Supplementary Note: Sequential mutations in a nanobody against an Asp23/Gls24 family protein

The target is an Asp23/Gls24 family envelope stress response protein from a Chloroflexota bacterium, possibly one domain of it. The binder is a 124-residue nanobody. Both chains are numbered sequentially from their first residue shown.

Target sequence: MSEQLGTVTVAPDVIREIVRQTARAIPGVARMDTFQSPRVNRLLTARAATGIALDLDADLATIDLFIIAEPDAPMLSLGQTLQREIQRAVEDGLGMSVKQINVHIEDVADRFATTPE
Starting binder sequence: QVKLEESGGGLVQAGGSLRLSCAASERLSNFAALAWFRQAPGAEREFVAVIIFSNGNTYYADSVKGRFTISRDNAKVTVYLQMNNLKREDTAVYFCAVLRKRGLLLSGERKTYWGQGTQVTVSS

Here is the predicted structure of the unmutated complex.
Amino acid sequence: MSEQLGTVTVAPDVIREIVRQTARAIPGVARMDTFQSPRVNRLLTARAATGIALDLDADLATIDLFIIAEPDAPMLSLGQTLQREIQRAVEDGLGMSVKQINVHIEDVADRFATTPE
Amino acid sequence: QVKLEESGGGLVQAGGSLRLSCAASERLSNFAALAWFRQAPGAEREFVAVIIFSNGNTYYADSVKGRFTISRDNAKVTVYLQMNNLKREDTAVYFCAVLRKRGLLLSGERKTYWGQGTQVTVSS
Repeated sequence: MSEQLGTVTVAPDVIREIVRQTARAIPGVARMDTFQSPRVNRLLTARAATGIALDLDADLATIDLFIIAEPDAPMLSLGQTLQREIQRAVEDGLGMSVKQINVHIEDVADRFATTPE
Repeated sequence: QVKLEESGGGLVQAGGSLRLSCAASERLSNFAALAWFRQAPGAEREFVAVIIFSNGNTYYADSVKGRFTISRDNAKVTVYLQMNNLKREDTAVYFCAVLRKRGLLLSGERKTYWGQGTQVTVSS
């Protein structure tokens, strides 16, 4: 059993980055939540830095993303849009299957800094 | 089985540029993606950049975005990493790696094929 085979594969890091950038492009997502809490220590440190937790079983991916939403985002439809677009990006781009995408909206951003007048 | 050969590393002053090359032993269309990773002494390997061959999309680590550009040449079966405005923290061994195409589900198909690495050293 070699830990290097599991830790040197390209797929987890690539998938996390595709997911992160796909999520950041969707209206209603202000930013990724890169919170680094000891309470999430069952997750890899790399996912705390990216806001993405990824569990791979062969080509079957379970994805948890942690985001900060914009104040006016319709939360249910935002979550559904994130699930759809991330599934498309991972499946169409890399040929992987997505088992589950969990969207965690951790906070809402303050948008008052953008002056409408 | 798949052979990758990195080249283009070396010693460069901060602010300078290098272009790394990763030549593959198979057509790039056989792969889903090619990625660059780097590892500094005593550190964990970190993602640098990736190109997705099905659609040409590129993705970059935040630490290199705007300074590094990944590109490909299908005829030369080569992927490049153009590194501009290099900093001391970019010093590392750089590895290229490929991911097999969609639908390769046999045991071991998602294992990464790695090159030997090429050293990049950025001096002050």

The structures and binding changes described here are predictions of a computational model; none has been observed by experiment.

The modelled site combines target helical residues Val10 to Arg24 and Ala89 to Leu94 with loop residues near Val8, Asp59 and Gly95. It mixes greasy side chains (Val10, Val14, Ile18, Leu94) with acidic ones (Asp13, Glu17, Asp59, Asp92) and basic ones (Arg20, Arg24). In the starting binder, CDR3 Leu99 covers target Val10 and Ala11, and CDR2 Tyr59 lies on target Ile18 and Gln21. Framework Arg45 and Asp62 form salt bridges with target Asp13 and with target Arg20 and Arg24, respectively. Each design below mutates the template, the best binder so far.

1. A change is made to the binder: R102Y, in CDR3. The predicted outcome for binding is a large decline, and the template stays as it was. Binder Arg102 rests against target Gly95; the model cannot place Tyr102 reliably. Losing one such contact does not explain so large a drop.

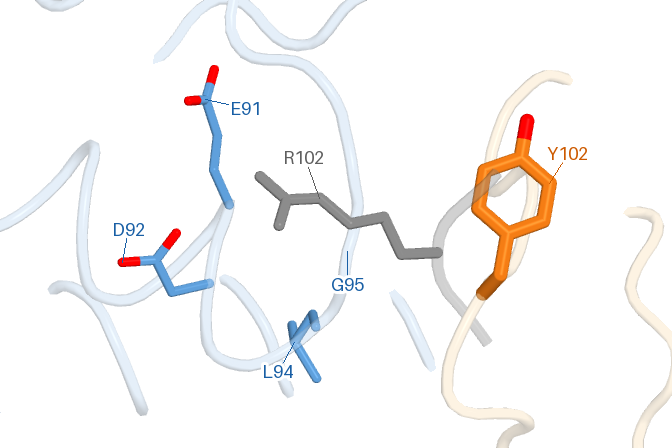
R102Y with target Glu91, Asp92, Leu94 and Gly95; old side chain gray, new one orange, target residues blue. Throughout, dashed lines are the polar contacts of just the one model drawn; the description keeps to bonds found in a majority of the models.

2. With L99Q/L104F/L105R, all in CDR3, the predicted hold of the binder on the target loosens greatly, and the template is kept. Binder Leu99 covers target Val10 and Ala11, while Leu104 and Leu105 have no lasting contact with the target. The new interface is not resolved with confidence. Polar Gln99 is probably a poor match for this greasy patch, though the three mutations are not separated.

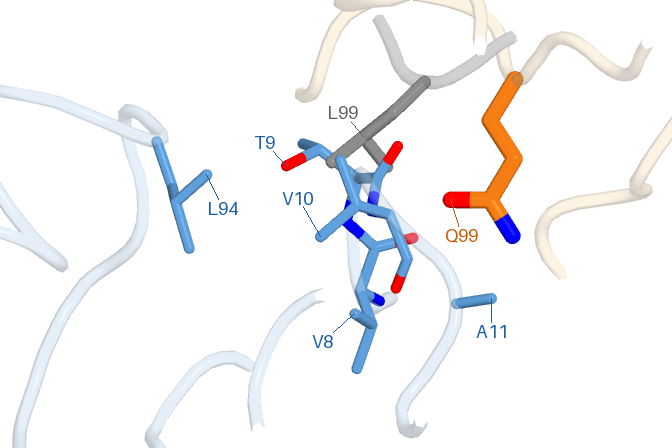
L99Q with target Val8, Thr9, Val10, Ala11 and Leu94.

3. Our model suggests that I52M/S54E/L99G strongly hinders recognition of the target; the template is unchanged. In CDR2, binder Ile52 sits against target Gly93 and Ser54 lightly meets target Asp92 and Gly93. CDR3 Leu99 again covers target Val10 and Ala11. No reliable arrangement emerges for the new side chains. Glu54 may be repelled by acidic target Asp92, but its share of the loss is unknown.

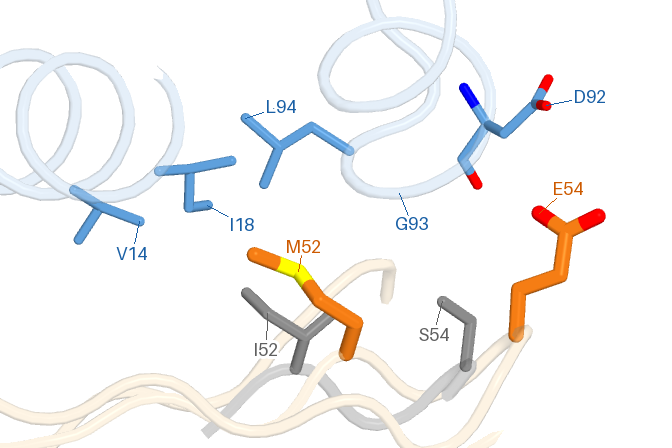
I52M and S54E with target Val14, Ile18, Asp92, Gly93 and Leu94.

4. A change is made to the binder: Y59R, in CDR2. The predicted outcome for binding is a large decline, so Tyr59 is retained. This tyrosine lies on target Ile18 and Gln21, and the model gives no trustworthy position for its replacement. A charged arginine is likely a poor partner for greasy Ile18.

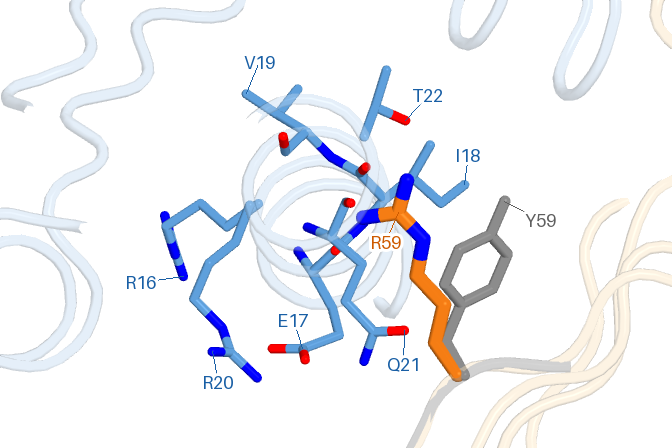
Y59R, laid onto the earlier design's pose, with target Arg16 to Thr22.

5. With T112D, in CDR3, the predicted hold of the binder on the target tightens, and Asp112 enters the template. Both the old and new side chains touch target Thr9 and Val10 and hydrogen-bond to the backbone of Val10. Elsewhere, binder Arg102 gains contact with target Asp59, while Arg110 loses its hydrogen bonds to the backbone of target Leu94 and Gly95. These contacts do not explain the gain.

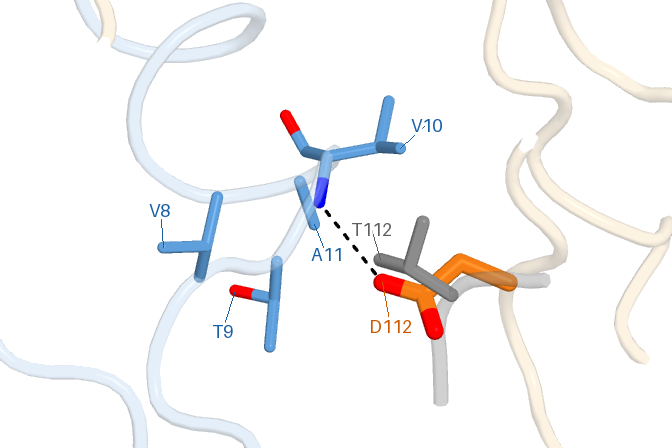
T112D with target Val8, Thr9, Val10 and Ala11.

6. Our model suggests that I52L/S54R/R102Y enhances recognition of the target, and all three mutations join the template. In CDR2, Leu52 keeps contact with target Gly93 and adds Ile18. Arg54 retains a side-chain hydrogen bond to the backbone of target Asp92 and spreads over Asp92, Gly93 and Gly95. In CDR3, Tyr102 gives up the salt bridge of Arg102 with target Asp59, and the pose shifts. Positive Arg54 plausibly suits the acidic surroundings of Asp92, but the gain belongs to the trio.

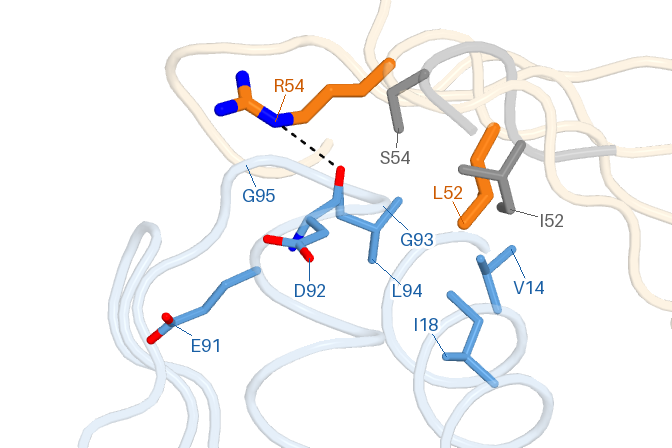
S54R and I52L with target Val14, Ile18, Glu91, Asp92, Gly93, Leu94 and Gly95.

7. A change is made to the binder: N55Y/Y59W/L105M. The predicted outcome for binding is a large decline, and none of the three is carried forward. CDR2 Asn55 only grazes target Asp92 and Gly93, Tyr59 covers target Ile18 and Gln21, and CDR3 Leu105 has no lasting target contact. The new contacts cannot be read with confidence. Added bulk at 55 and 59 may crowd the surface, but the mutations are not tested apart.

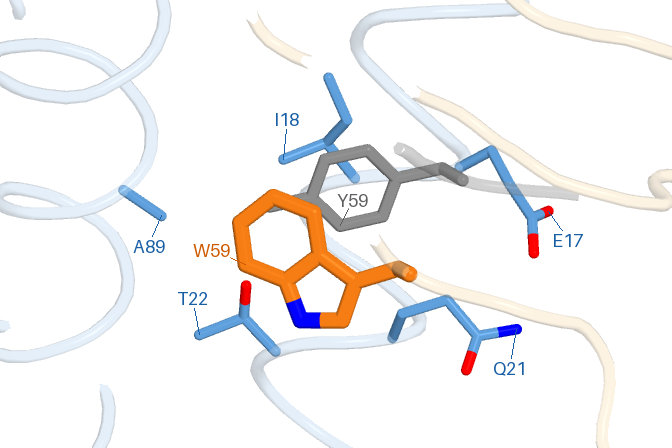
Y59W with target Glu17, Ile18, Gln21, Thr22 and Ala89.

8. With A35F/R54L/K101N, the predicted hold of the binder on the target loosens greatly, and the template stands. CDR1 Phe35 reaches target Val10 and Val14, where Ala35 only brushes Val14. CDR2 Leu54 touches target Gly93 and Leu94 but loses the hydrogen bond of Arg54 to the backbone of Asp92. CDR3 position 101 has no lasting target contact either way. The lost polar link at 54 may contribute, although Phe35 could also be responsible.

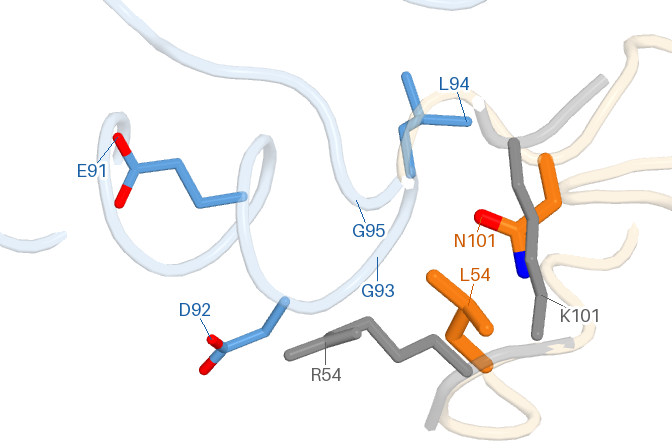
R54L and K101N with target Glu91, Asp92, Gly93, Leu94 and Gly95.

9. Our model suggests that S107Y, in CDR3, leaves recognition of the target about the same, and Ser107 remains in the template. Neither side chain holds a lasting contact with the target, although the pose shifts. A position away from the interface would be expected to matter little.

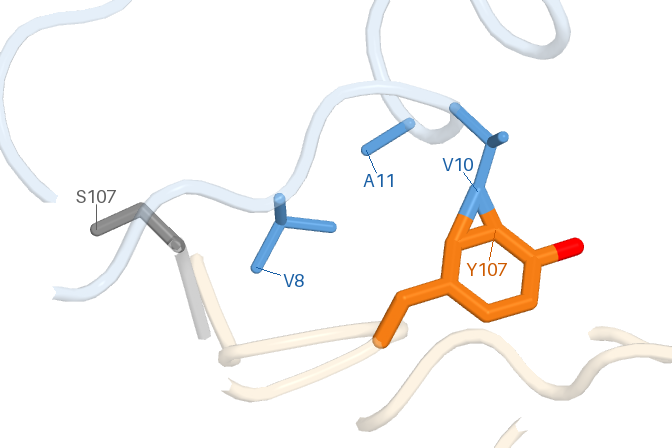
S107Y, the old binder laid onto the new pose, with target Val8, Val10 and Ala11.

10. A change is made to the binder: L52A/Y59L/L105F. The predicted outcome for binding is essentially no change, and the template is kept. In CDR2, Ala52 loses target Ile18 but keeps Gly93, while Leu59 still covers target Ile18 and Gln21. CDR3 Phe105, like Leu105, lacks a lasting target contact. The pose shifts, and some framework contacts are exchanged for others. Greasy Leu59 probably preserves much of what Tyr59 offers, though compensation among the mutations is possible.

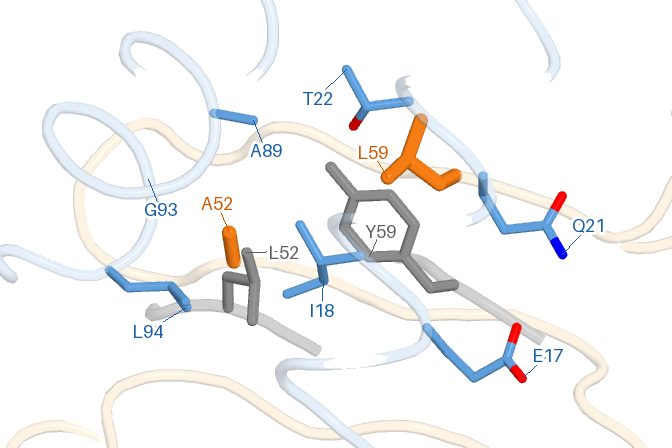
Y59L and L52A with target Glu17, Ile18, Gln21, Thr22, Ala89, Gly93 and Leu94.

11. With V50I/R54V/G103T, the predicted hold of the binder on the target loosens greatly, and the template does not change. CDR2 Val50 sits against target Val14, Arg54 hydrogen-bonds to the backbone of target Asp92, and the backbone of CDR3 Gly103 hydrogen-bonds to target Asp59. The replacements have no dependable placement. Val54 cannot supply a side-chain hydrogen bond, a likely but unisolated handicap.

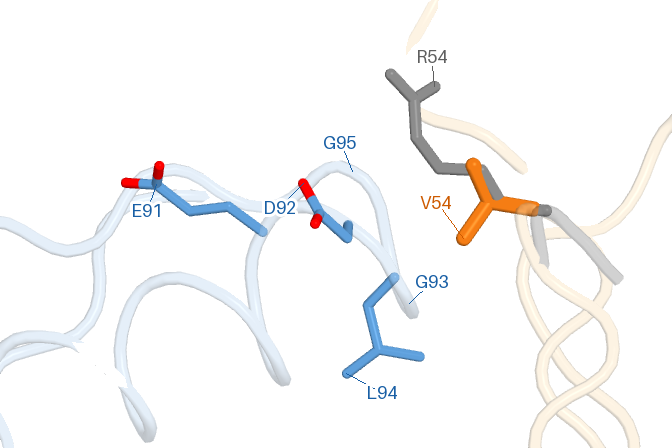
R54V, laid onto the earlier design's pose, with target Glu91, Asp92, Gly93, Leu94 and Gly95.

12. Our model suggests that A33L/L106S/E109P enhances recognition of the target, and all three mutations enter the template. CDR1 Leu33 lies against target Val10 and Val14, where Ala33 only grazes Leu94. In CDR3, Ser106 makes slight contact with target Asp59, and position 109 has no lasting target contact before or after. The pose shifts, and framework Trp114 gains a hydrogen bond to the backbone of target Val8. Larger, greasy Leu33 plausibly helps, but its share is not isolated.

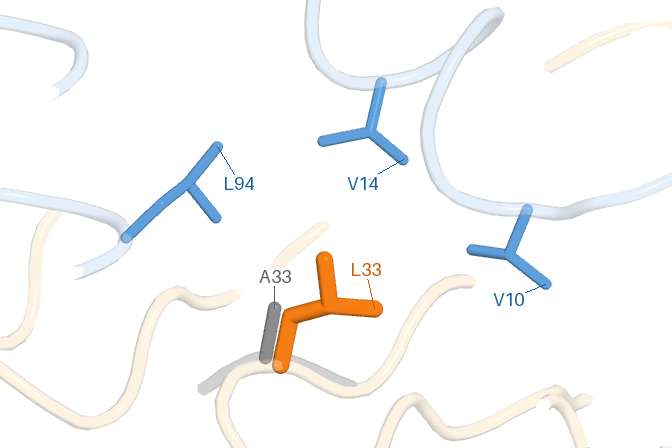
A33L with target Val10, Val14 and Leu94.

13. A change is made to the binder: A32Y, in CDR1. The predicted outcome for binding is a plain decline, and Ala32 stays. Tyr32 makes a fuller contact with target Leu94 than Ala32 does, but Trp114 loses its hydrogen bond to the backbone of target Val8. The much larger side chain may disturb the surrounding fit.

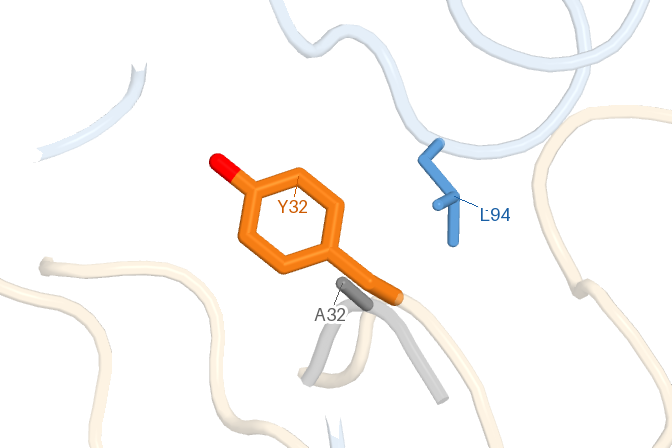
A32Y with target Leu94.

14. With Y59Q, in CDR2, the predicted hold of the binder on the target loosens greatly, and Tyr59 is retained. Tyr59 covers target Ile18 and Gln21; Gln59 has no reliably modelled contacts. Polar glutamine probably offers too little greasy surface to Ile18.

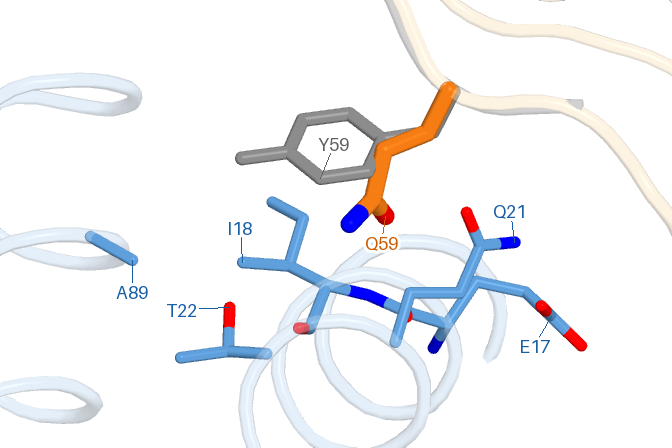
Y59Q, laid onto the earlier design's pose, with target Glu17, Ile18, Gln21, Thr22 and Ala89.

15. Our model suggests that A97M/Y102H/D112F, all in CDR3, strongly hinders recognition of the target; the template is unchanged. Met97 touches target Val10 and Val14 only lightly. His102 keeps target Asp59 but loses Leu94 and Met96. Phe112 moves to target Thr7 and Ala11, giving up the hydrogen bond to the backbone of Val10, and CDR1 Leu33 loses Val10 and Val14. Phenylalanine cannot replace that side-chain hydrogen bond, a probable but unseparated cause.

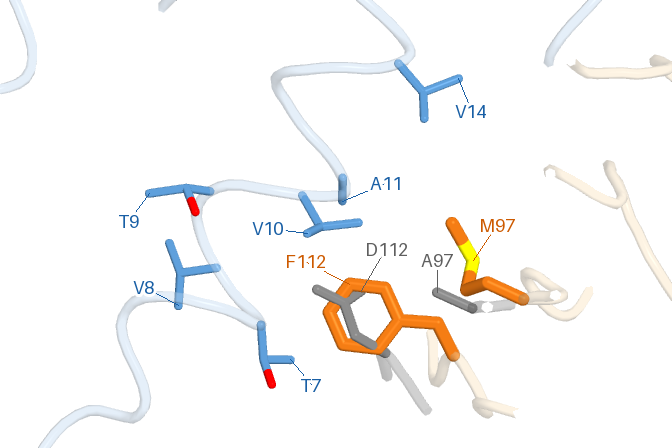
D112F and A97M with target Thr7, Val8, Thr9, Val10, Ala11 and Val14.

The best design is the template from design 12, carrying A33L/I52L/S54R/R102Y/L106S/E109P/T112D. It is predicted to bind far better than the starting binder, with a confidently modelled interface.

Final binder sequence: QVKLEESGGGLVQAGGSLRLSCAASERLSNFALLAWFRQAPGAEREFVAVILFRNGNTYYADSVKGRFTISRDNAKVTVYLQMNNLKREDTAVYFCAVLRKYGLLSSGPRKDYWGQGTQVTVSS

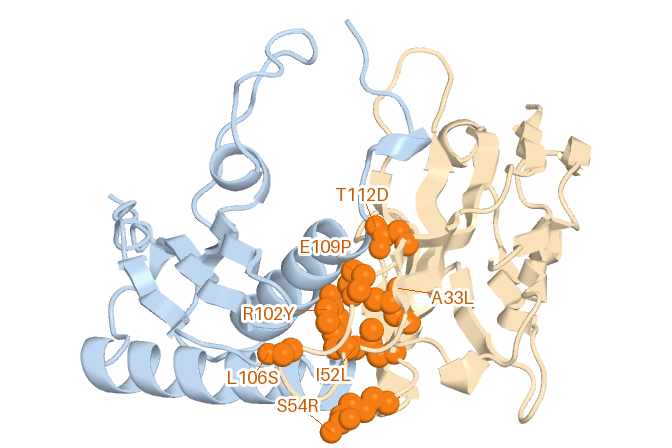
The whole final complex, target pale blue and binder pale orange, with side chains that differ from the start as orange spheres.

For this target, the predictions favor a greasy core flanked by polar anchors. At position 59, they favor tyrosine over target Ile18 and Gln21; arginine and glutamine each fail alone, while leucine holds even within a combination. Leucine at 99 suits target Val10 and Ala11, and the combinations that replace it with glutamine or glycine fail. Leucines at 33 and 52 arrive in improved combinations, so their separate value is unproven.

Among the anchors, Asp112 is the clearest gain, since it improves predicted binding alone. Arg54 fits the surface around target Asp92, and every combination placing glutamate, leucine or valine there fails, though never in isolation. Tyr102 depends on context: it fails alone in the starting binder but belongs to a later improvement. The predictions also advise against a bulky side chain at 32, and they suggest little to gain from tyrosine at 107, which lies away from the target.